# Side-chain swaps in a nanobody modelled against inositol-phosphate phosphatase

Target, inositol-phosphate phosphatase: MLRVAMSHPDYTTPEQKRALLGLAEPGVEARPCGSAGLEYLAVARGDLDAVAFSWELAWDHAAGLLLVTEAGGAHLTVAGEPFRITGPNVLPFTAARDEATARRIRELLT

Starting nanobody, numbered sequentially along the chain: QVQLQESGGGLVQPGGSLRLSCAASGFTLSNYAMGWFRQAPGKEREFVAASVSLLGLTNYADSVKGRFTISTDNAKNTVYLQMNSLNSGDTAVYYCAAGRSRRIYGGEPSGDNYWGQGTQVTVSS

This is the structural model for those sequences.
């Protein structure tokens, strides 16, 4: 069971919602993101397996992505590239507890 | 094990309303997309409506937009189809489906879906 925090439906366009359809699948327990920073901390601590986000603003991601990578995790866009703080990225992207989990989440999203 | 049970079908006059129910067991609604499909005699099973409650997404066939509403009650693990302004073209067996979000939301019937037994809706004057 993969535990995933995703872009909150209240703050996404229909197109952004459709890009996350793959998370409504057996074996995934997805929930709306509360606070991006706290979700990244949860991934780094092992309380959450991954995040899947549909936005790029560097202010929301820079510290969290560092926490995840320093804890042994990885991040990956749906295009198969690492997320770039300066952009542009093909969205959504995932940041996960390890590389295998990041690849698994990317597969669900594509 | 996943089970789907439809109810609420029947005979209704043109212009009338009917609400179908689909009780799901063996899974949590947020893990699947839910859909309604229908099949009239001599026709292929066709998409009616879909809901992906996790994402707050719904989709409708053009022929039912504005007349039909899909909804969910997570506490009862049940999906509904409210059908208003019914006409003879809506006569069919209605099936509840659960499955992969991309296929159900996209209106694609699949053998991999979980299917209910169907409930007959007949619109006749």
């Amino acid at each position: 069971m993969l535990r995933v925090a995703m872009s909150h439906p209240d703050y996404t366009t229909p197109e952004q919602k459709r890009a996350l359809l793959g998370l409504a699948e057996p074996g995934v327990e997805a929930r709306p993101c509360g606070s991006a920073g706290l979700e990244y901390l949860a991934v780094a601590r092992g309380d959450l397996d991954a995040v899947a986000f549909s936005w790029e603003l560097a202010w929301d991601h820079a510290a969290g992505l560092l926490l995840v990578t320093e804890a042994g995790g990885a991040h990956l866009t749906v295009a198969g590239e690492p997320f770039r703080i300066t952009g542009p990225n093909v969205l959504p992207f995932t940041a996960a507890r390890d590389e295998a989990t990041a690849r698994r989440i990317r597969e669900l999203l594509t | 094990q996943v089970q789907l049970q439809e109810s609420g079908g029947g005979l209704v006059q043109p212009g009338g309303s009917l609400r179908l129910s689909c009780a799901a067991s063996g899974f949590t609604l947020s893990n699947y997309a839910m859909g309604w499909f229908r099949q009239a005699p001599g026709k292929e099973r066709e998409f009616v409506a879909a809901s992906v409650s996790l994402l707050g997404l719904t989709n409708y066939a053009d022929s039912v937009k504005g007349r039909f509403t899909i909804s969910t009650d997570n506490a009862k693990n049940t999906v509904y189809l409210q059908m208003n302004s019914l006409n003879s073209g809506d006569t069919a067996v209605y099936y509840c489906a659960a499955g992969r979000s991309r296929r159900i939301y996209g209106g694609e019937p699949s053998g991999d879906n979980y299917w209910g037994q169907g409930t007959q809706v007949t619109v006749s004057s």

All structures and binding effects described here were computed, and none was measured.

## 1. S30Y/S101A

In the starting binder, Ser30 in CDR1 grazed target Ala24, while Ser101 in CDR3 lay against target Leu21 and hydrogen-bonded to its backbone. The variant was far superior by the score and became the template for further swaps.

Ala101 rested on target Leu21 and Ala24 and formed a backbone-to-backbone hydrogen bond with the latter, whereas Tyr30 only brushed target Ala30 and Pro32. Binder Asn31 gained a hydrogen bond to the target's Ala30 backbone, and binder Arg102 gained packing against target Leu21 and Gly22, although binder Val52 loosened from Leu21. Alanine may have seated CDR3 more snugly, but neither swap was tested alone.

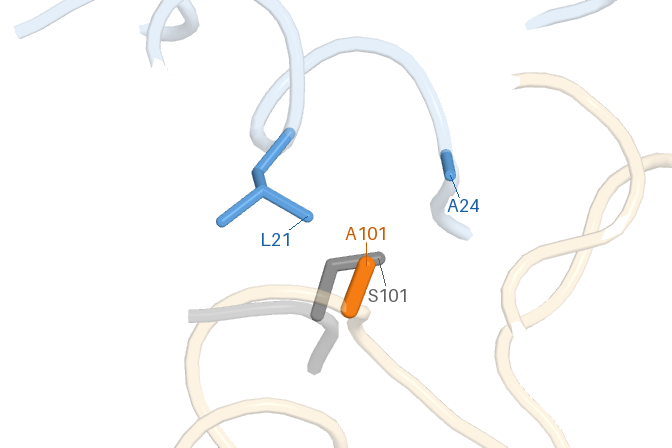
S101A beside target Leu21 and Ala24, with the old side chain gray, the new one orange and target residues blue. The close-ups each come from a single predicted structure, whose polar contacts are dashed; some don't hold up in repeat predictions, and the text doesn't count them.

## 2. L54N/R102M

Binder Leu54 in CDR2 sat against target Met6, Leu23, Ala24 and Ala30. Binder Arg102 touched target Leu21 and Gly22 and hydrogen-bonded to the backbone of Leu108 and Leu109. Replacing both was predicted to diminish binding sharply, and the template was kept.

No reliable pose emerged. Asparagine probably suited the nonpolar patch poorly, and a methionine side chain cannot donate hydrogen bonds as arginine does.

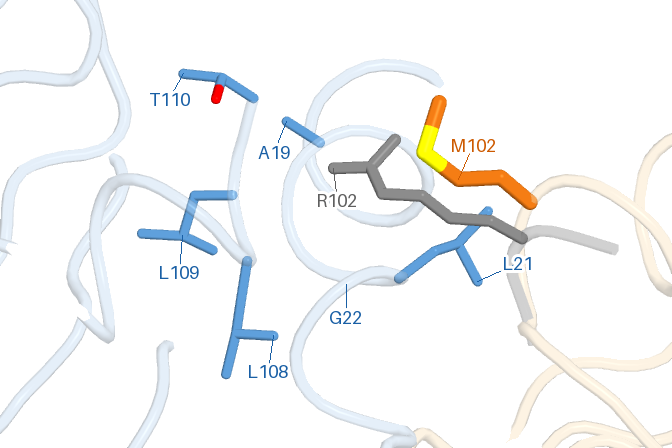
R102M near target Leu21, Gly22, Leu108 and Leu109.

## 3. V52Y/L57H/G99A

In CDR2, Val52 lightly touched target Leu21 and Ala24, and Leu57 lay along target Lys17 and Arg18. Gly99 in CDR3 skimmed target Ala24. By the score, this variant was far inferior and was dropped.

Its placement was uncertain. Larger side chains at binder positions 52 and 99 may have crowded the target near Ala24, or histidine may have packed less well than leucine.

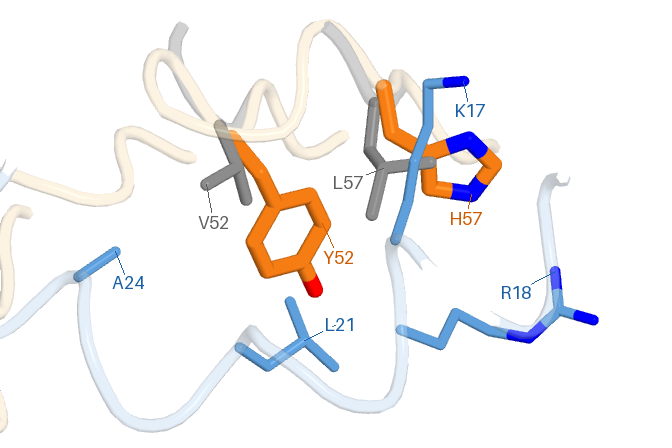
V52Y/L57H overlaid on the template's pose, with target Lys17, Arg18, Leu21 and Ala24.

## 4. L55V/R100Y

Leu55 in CDR2 contacted target Met6, Leu20 and Leu21, and Arg100 in CDR3 leaned on target Glu25. The pair was predicted to diminish binding and was not retained.

Val55 kept those partners and added target Lys17, while Tyr100 reached target Glu25 and Pro26. Binder Val52 regained target Leu21, but binder Arg102 lost its packing against Leu21 and Gly22. That loss, or the removal of a positive charge beside Glu25, may have outweighed the additions.

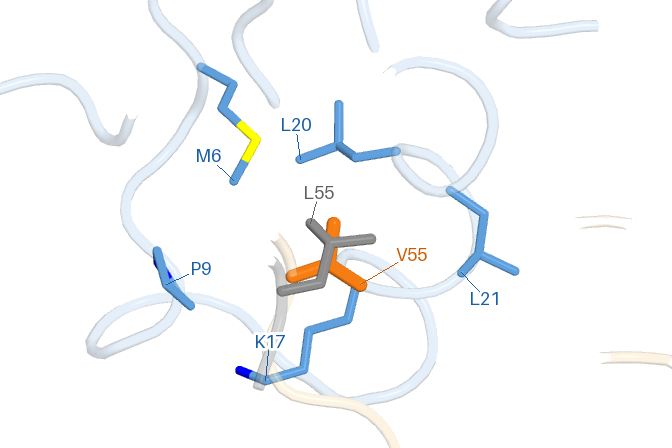
L55V among target Met6, Lys17, Leu20 and Leu21.

## 5. Y32E/A101I

Tyr32 in CDR1 rested on target Pro26, and binder Ala101 met target Leu21 and Ala24, sharing a backbone hydrogen bond with Ala24. The variant proved far inferior by the score, leaving the template unchanged.

It could not be placed with confidence. Isoleucine was plausibly too bulky where the two backbones met, and glutamate offered the proline no ring to stack against.

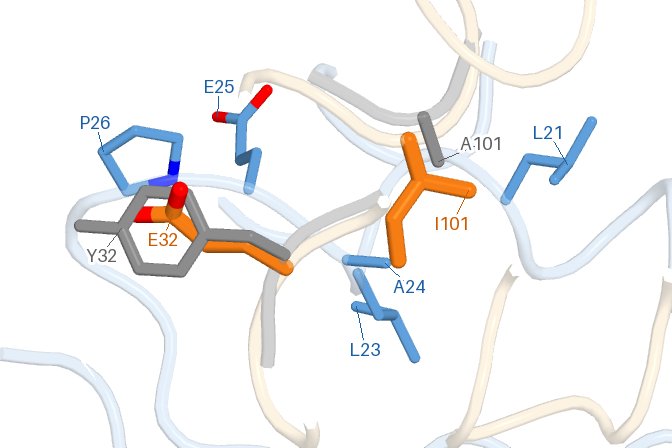
Y32E/A101I overlaid on the template's pose, near target Leu21, Ala24 and Pro26.

## 6. Y32F/L54T

These swaps altered binder Tyr32, the partner of target Pro26, and binder Leu54, which covered the patch around target Met6 and Leu23. They were predicted to diminish binding greatly and were discarded.

The model gave no dependable pose. Since phenylalanine preserved the ring, the shorter, more polar threonine seemed the likelier cause, though its effect was not isolated.

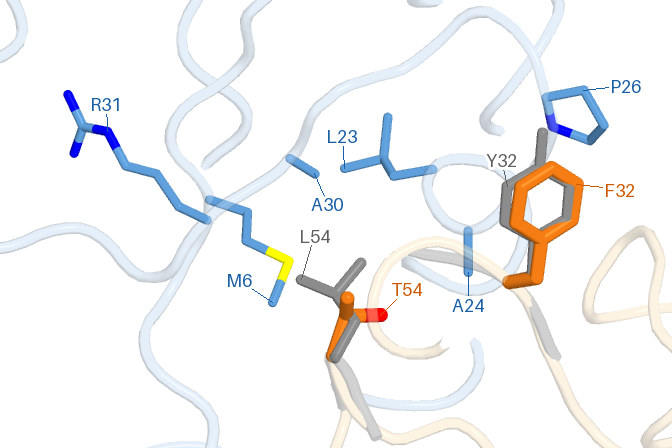
Y32F/L54T overlaid on the template's pose, with target Met6, Leu23, Pro26 and Ala30.

## 7. N31I/L54H

Asn31 in CDR1 hydrogen-bonded to the target backbone at Glu25 and Ala30, next to the patch occupied by binder Leu54. This combination was far inferior by the score and was set aside.

New contacts could not be assigned reliably. Isoleucine lacks asparagine's hydrogen-bonding amide, and histidine brings polarity to a nonpolar site, so either could have contributed.

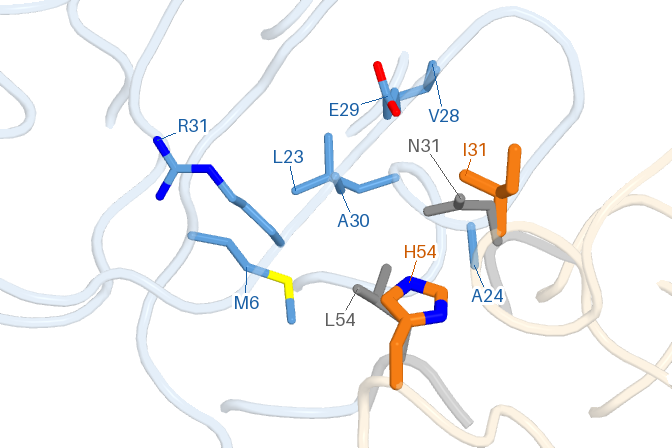
N31I/L54H overlaid on the template's pose, with target Met6, Leu23, Ala24 and Ala30.

## 8. Y32P/R102S

Binder Tyr32 touched target Pro26, while binder Arg102 bridged from target Leu21 and Gly22 to the backbone of Leu108 and Leu109. The swaps were predicted to diminish binding substantially, so the template stood.

Pro32 still met target Pro26, but Ser102 made no lasting contact. Serine was probably too short to span the gap, and proline may also have distorted CDR1.

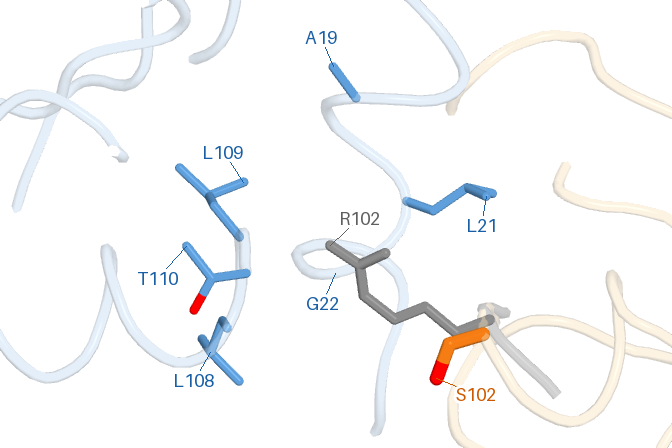
R102S with target Leu21, Gly22, Leu108 and Leu109.

## 9. N31F/L54Y

Aromatic rings replaced binder Asn31, which bonded to the target backbone at Glu25 and Ala30, and binder Leu54 on the adjoining nonpolar patch. By the score the result was far inferior, and neither swap was kept.

The pose was unresolved. Both rings may have been too large for this closely fitted region.

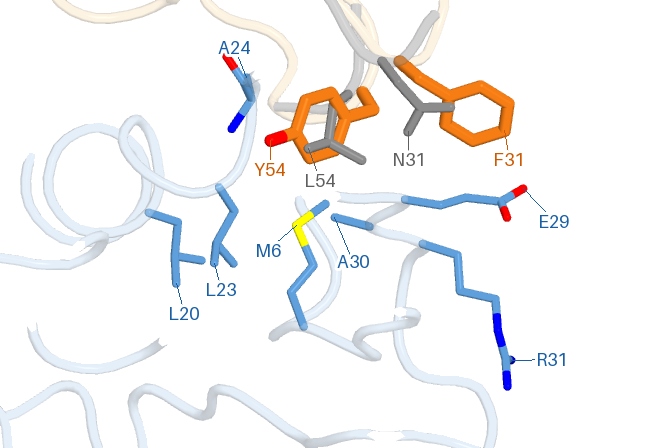
N31F/L54Y near target Met6, Leu23, Ala24 and Ala30.

## 10. L54N/L57Q/Y105F

Binder Leu54 occupied the target's Met6 patch. Along the neighbouring target helix, binder Leu57 contacted Lys17 and Arg18, and Tyr105 in CDR3 contacted Arg18 and Leu21. Together the swaps were predicted to diminish binding severely and were not carried forward.

No trustworthy complex was obtained. Turning two leucines into amides probably removed much of the hydrophobic surface of CDR2, while the role of the tyrosine hydroxyl remained unknown.

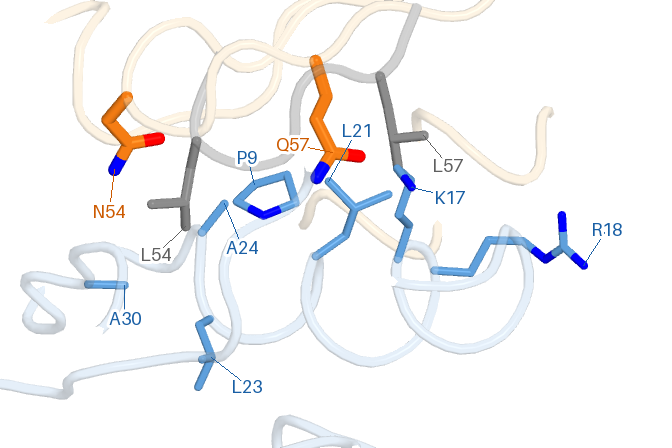
L54N/L57Q with target Lys17, Arg18, Leu23 and Ala30.

## 11. Y32W/L55E/A101V

Binder Tyr32 met target Pro26, binder Leu55 lay among target Met6, Leu20 and Leu21, and binder Ala101 sat against target Leu21 and Ala24. The variant was far inferior to the template by the score and was rejected.

Its binding geometry remained uncertain. A charged glutamate among nonpolar residues was a likely liability, as was added bulk at the other two positions.

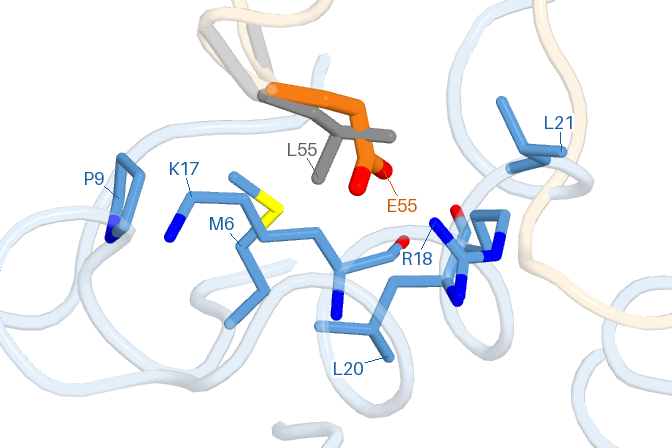
L55E overlaid on the template's pose, among target Met6, Leu20 and Leu21.

## 12. G99P/Y105L

Within CDR3, Gly99 made only glancing contact with target Ala24, and Tyr105 covered target Arg18 and Leu21. Swapping them was predicted to diminish binding by a wide margin, and the template was retained.

Without a credible pose, the cause was unclear. Proline may have restricted the loop's backbone, and leucine may have covered the helix less fully than a ring.

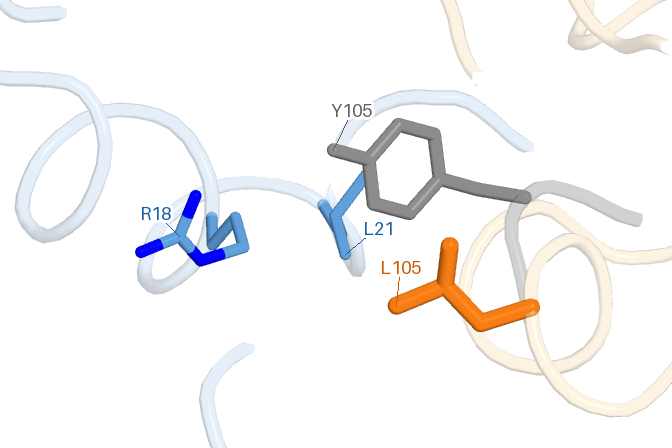
Y105L overlaid on the template's pose, beside target Arg18 and Leu21.

## 13. R102K/G106Y

Binder Arg102 lay against target Leu21 and Gly22 and bonded to the backbone of Leu108 and Leu109, whereas Gly106 in CDR3 had no stable partner. This variant was superior by the score and became the template.

Lys102 preserved the packing and hydrogen-bonded to the target backbone at Leu108 and Thr110. Tyr106 reached target Leu21, and binder Val52 settled against it again. Lysine apparently filled arginine's role as a long, positive donor while Leu21 became better enclosed, although the two effects were not separated.

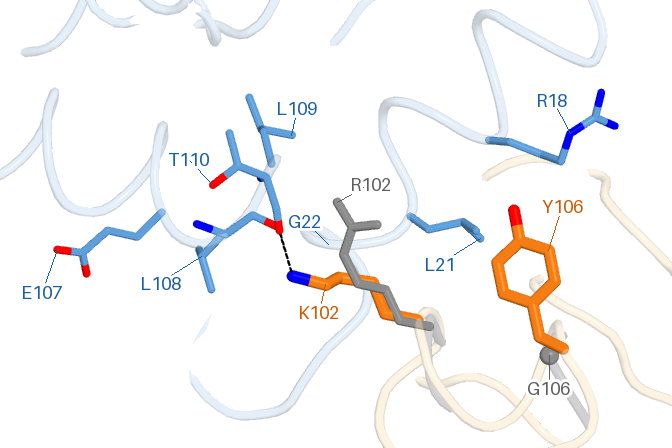
R102K/G106Y with target Leu21, Gly22, Leu108 and Thr110.

## 14. G56D/P109E

Neither Gly56 in CDR2 nor Pro109 in CDR3 touched the target consistently. The two swaps were predicted to boost binding and entered the template.

Asp56 met target Pro9 but also lay near the like-charged target Asp10, and Glu109 found no steady partner. These contacts did not clearly explain the gain.

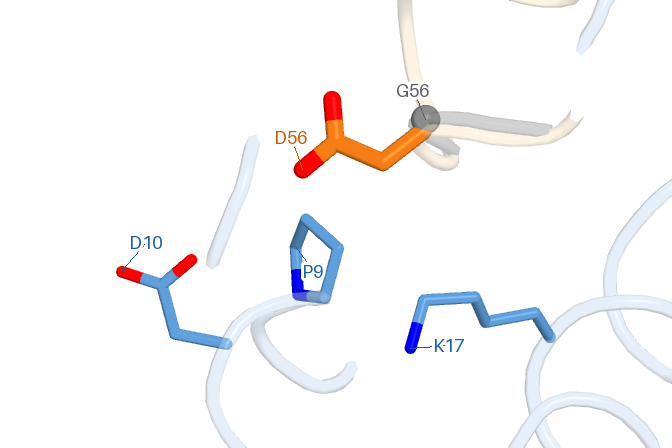
G56D near target Pro9, Asp10 and Lys17.

## 15. Y32S/Y106L

Binder Tyr32 and Tyr106 rested on target Pro26 and Leu21, respectively. The variant lacking both rings was inferior by the score, so the tyrosines stayed.

Neither Ser32 nor Leu106 maintained contact with the target, suggesting that the smaller side chains lacked the necessary reach.

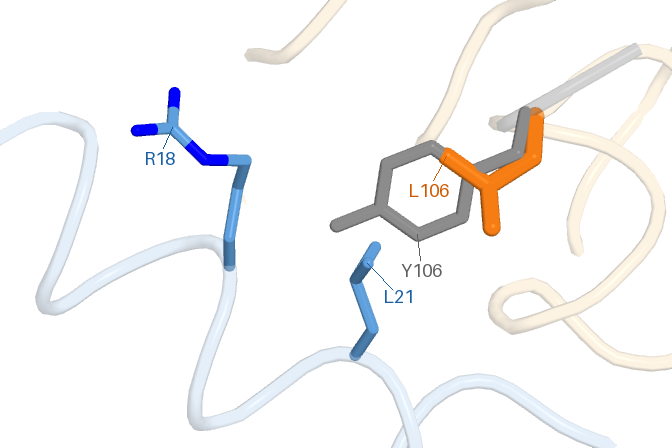
Y106L beside target Arg18 and Leu21.

## 16. A33G/G111E/N113D

Ala33 in CDR1 brushed target Ala24, while Gly111 and Asn113 in CDR3 had no persistent target contacts. This set was predicted to boost binding and was adopted.

Gly33 still grazed Ala24, neither acidic residue engaged the target steadily, and binder Ala101 lost its packing against target Leu21. The contacts left the improvement unexplained.

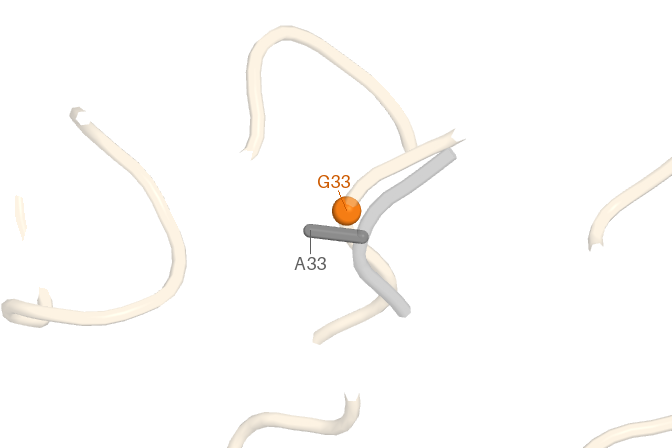
A33G, with no target residue close enough to be drawn.

## The final design and what the predictions favored

Variant 16 was the best overall, far superior to the starting nanobody by the score and with a confidently predicted interface. It carried S30Y/A33G/G56D/S101A/R102K/G106Y/P109E/G111E/N113D.

Final sequence: QVQLQESGGGLVQPGGSLRLSCAASGFTLYNYGMGWFRQAPGKEREFVAASVSLLDLTNYADSVKGRFTISTDNAKNTVYLQMNSLNSGDTAVYYCAAGRAKRIYYGEESEDDYWGQGTQVTVSS

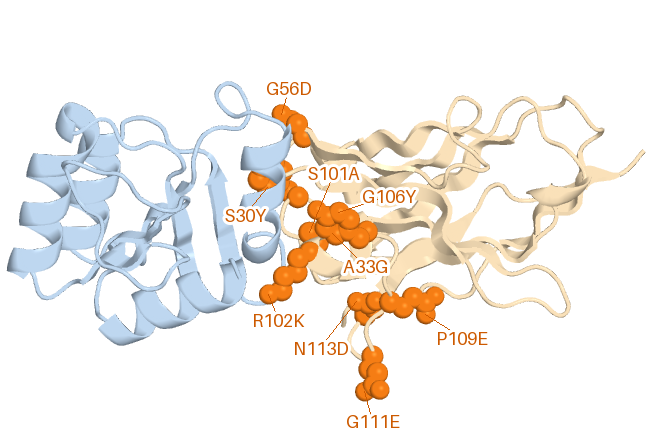
The final complex, with the target pale blue, the binder pale orange and side chains that differ from the start as orange spheres.

The predictions favored nonpolar coverage of the target's Leu21 helix and the adjacent Met6 patch. Binder Leu54, Leu55 and Leu57 supplied much of it, with Val52, Tyr105 and Tyr106 also surrounding Leu21. Along the target's Ala24–Pro26 loop, the preferred designs had a small Ala101, a hydrogen-bonding Asn31, an aromatic Tyr32 and Arg100 beside target Glu25. At binder position 102, they used a long, positive side chain, lysine or arginine, to reach the target's C-terminal backbone. Acidic residues were accommodated at binder positions 56, 109, 111 and 113, without a clear structural benefit.

The predictions argued against polar or aromatic replacements for binder Leu54, a negative charge at 55, extra bulk at 52, 99 or 101, uncharged residues at 102, and loss of the contacting tyrosines. Because every variant combined swaps, these position-level preferences remained inferences.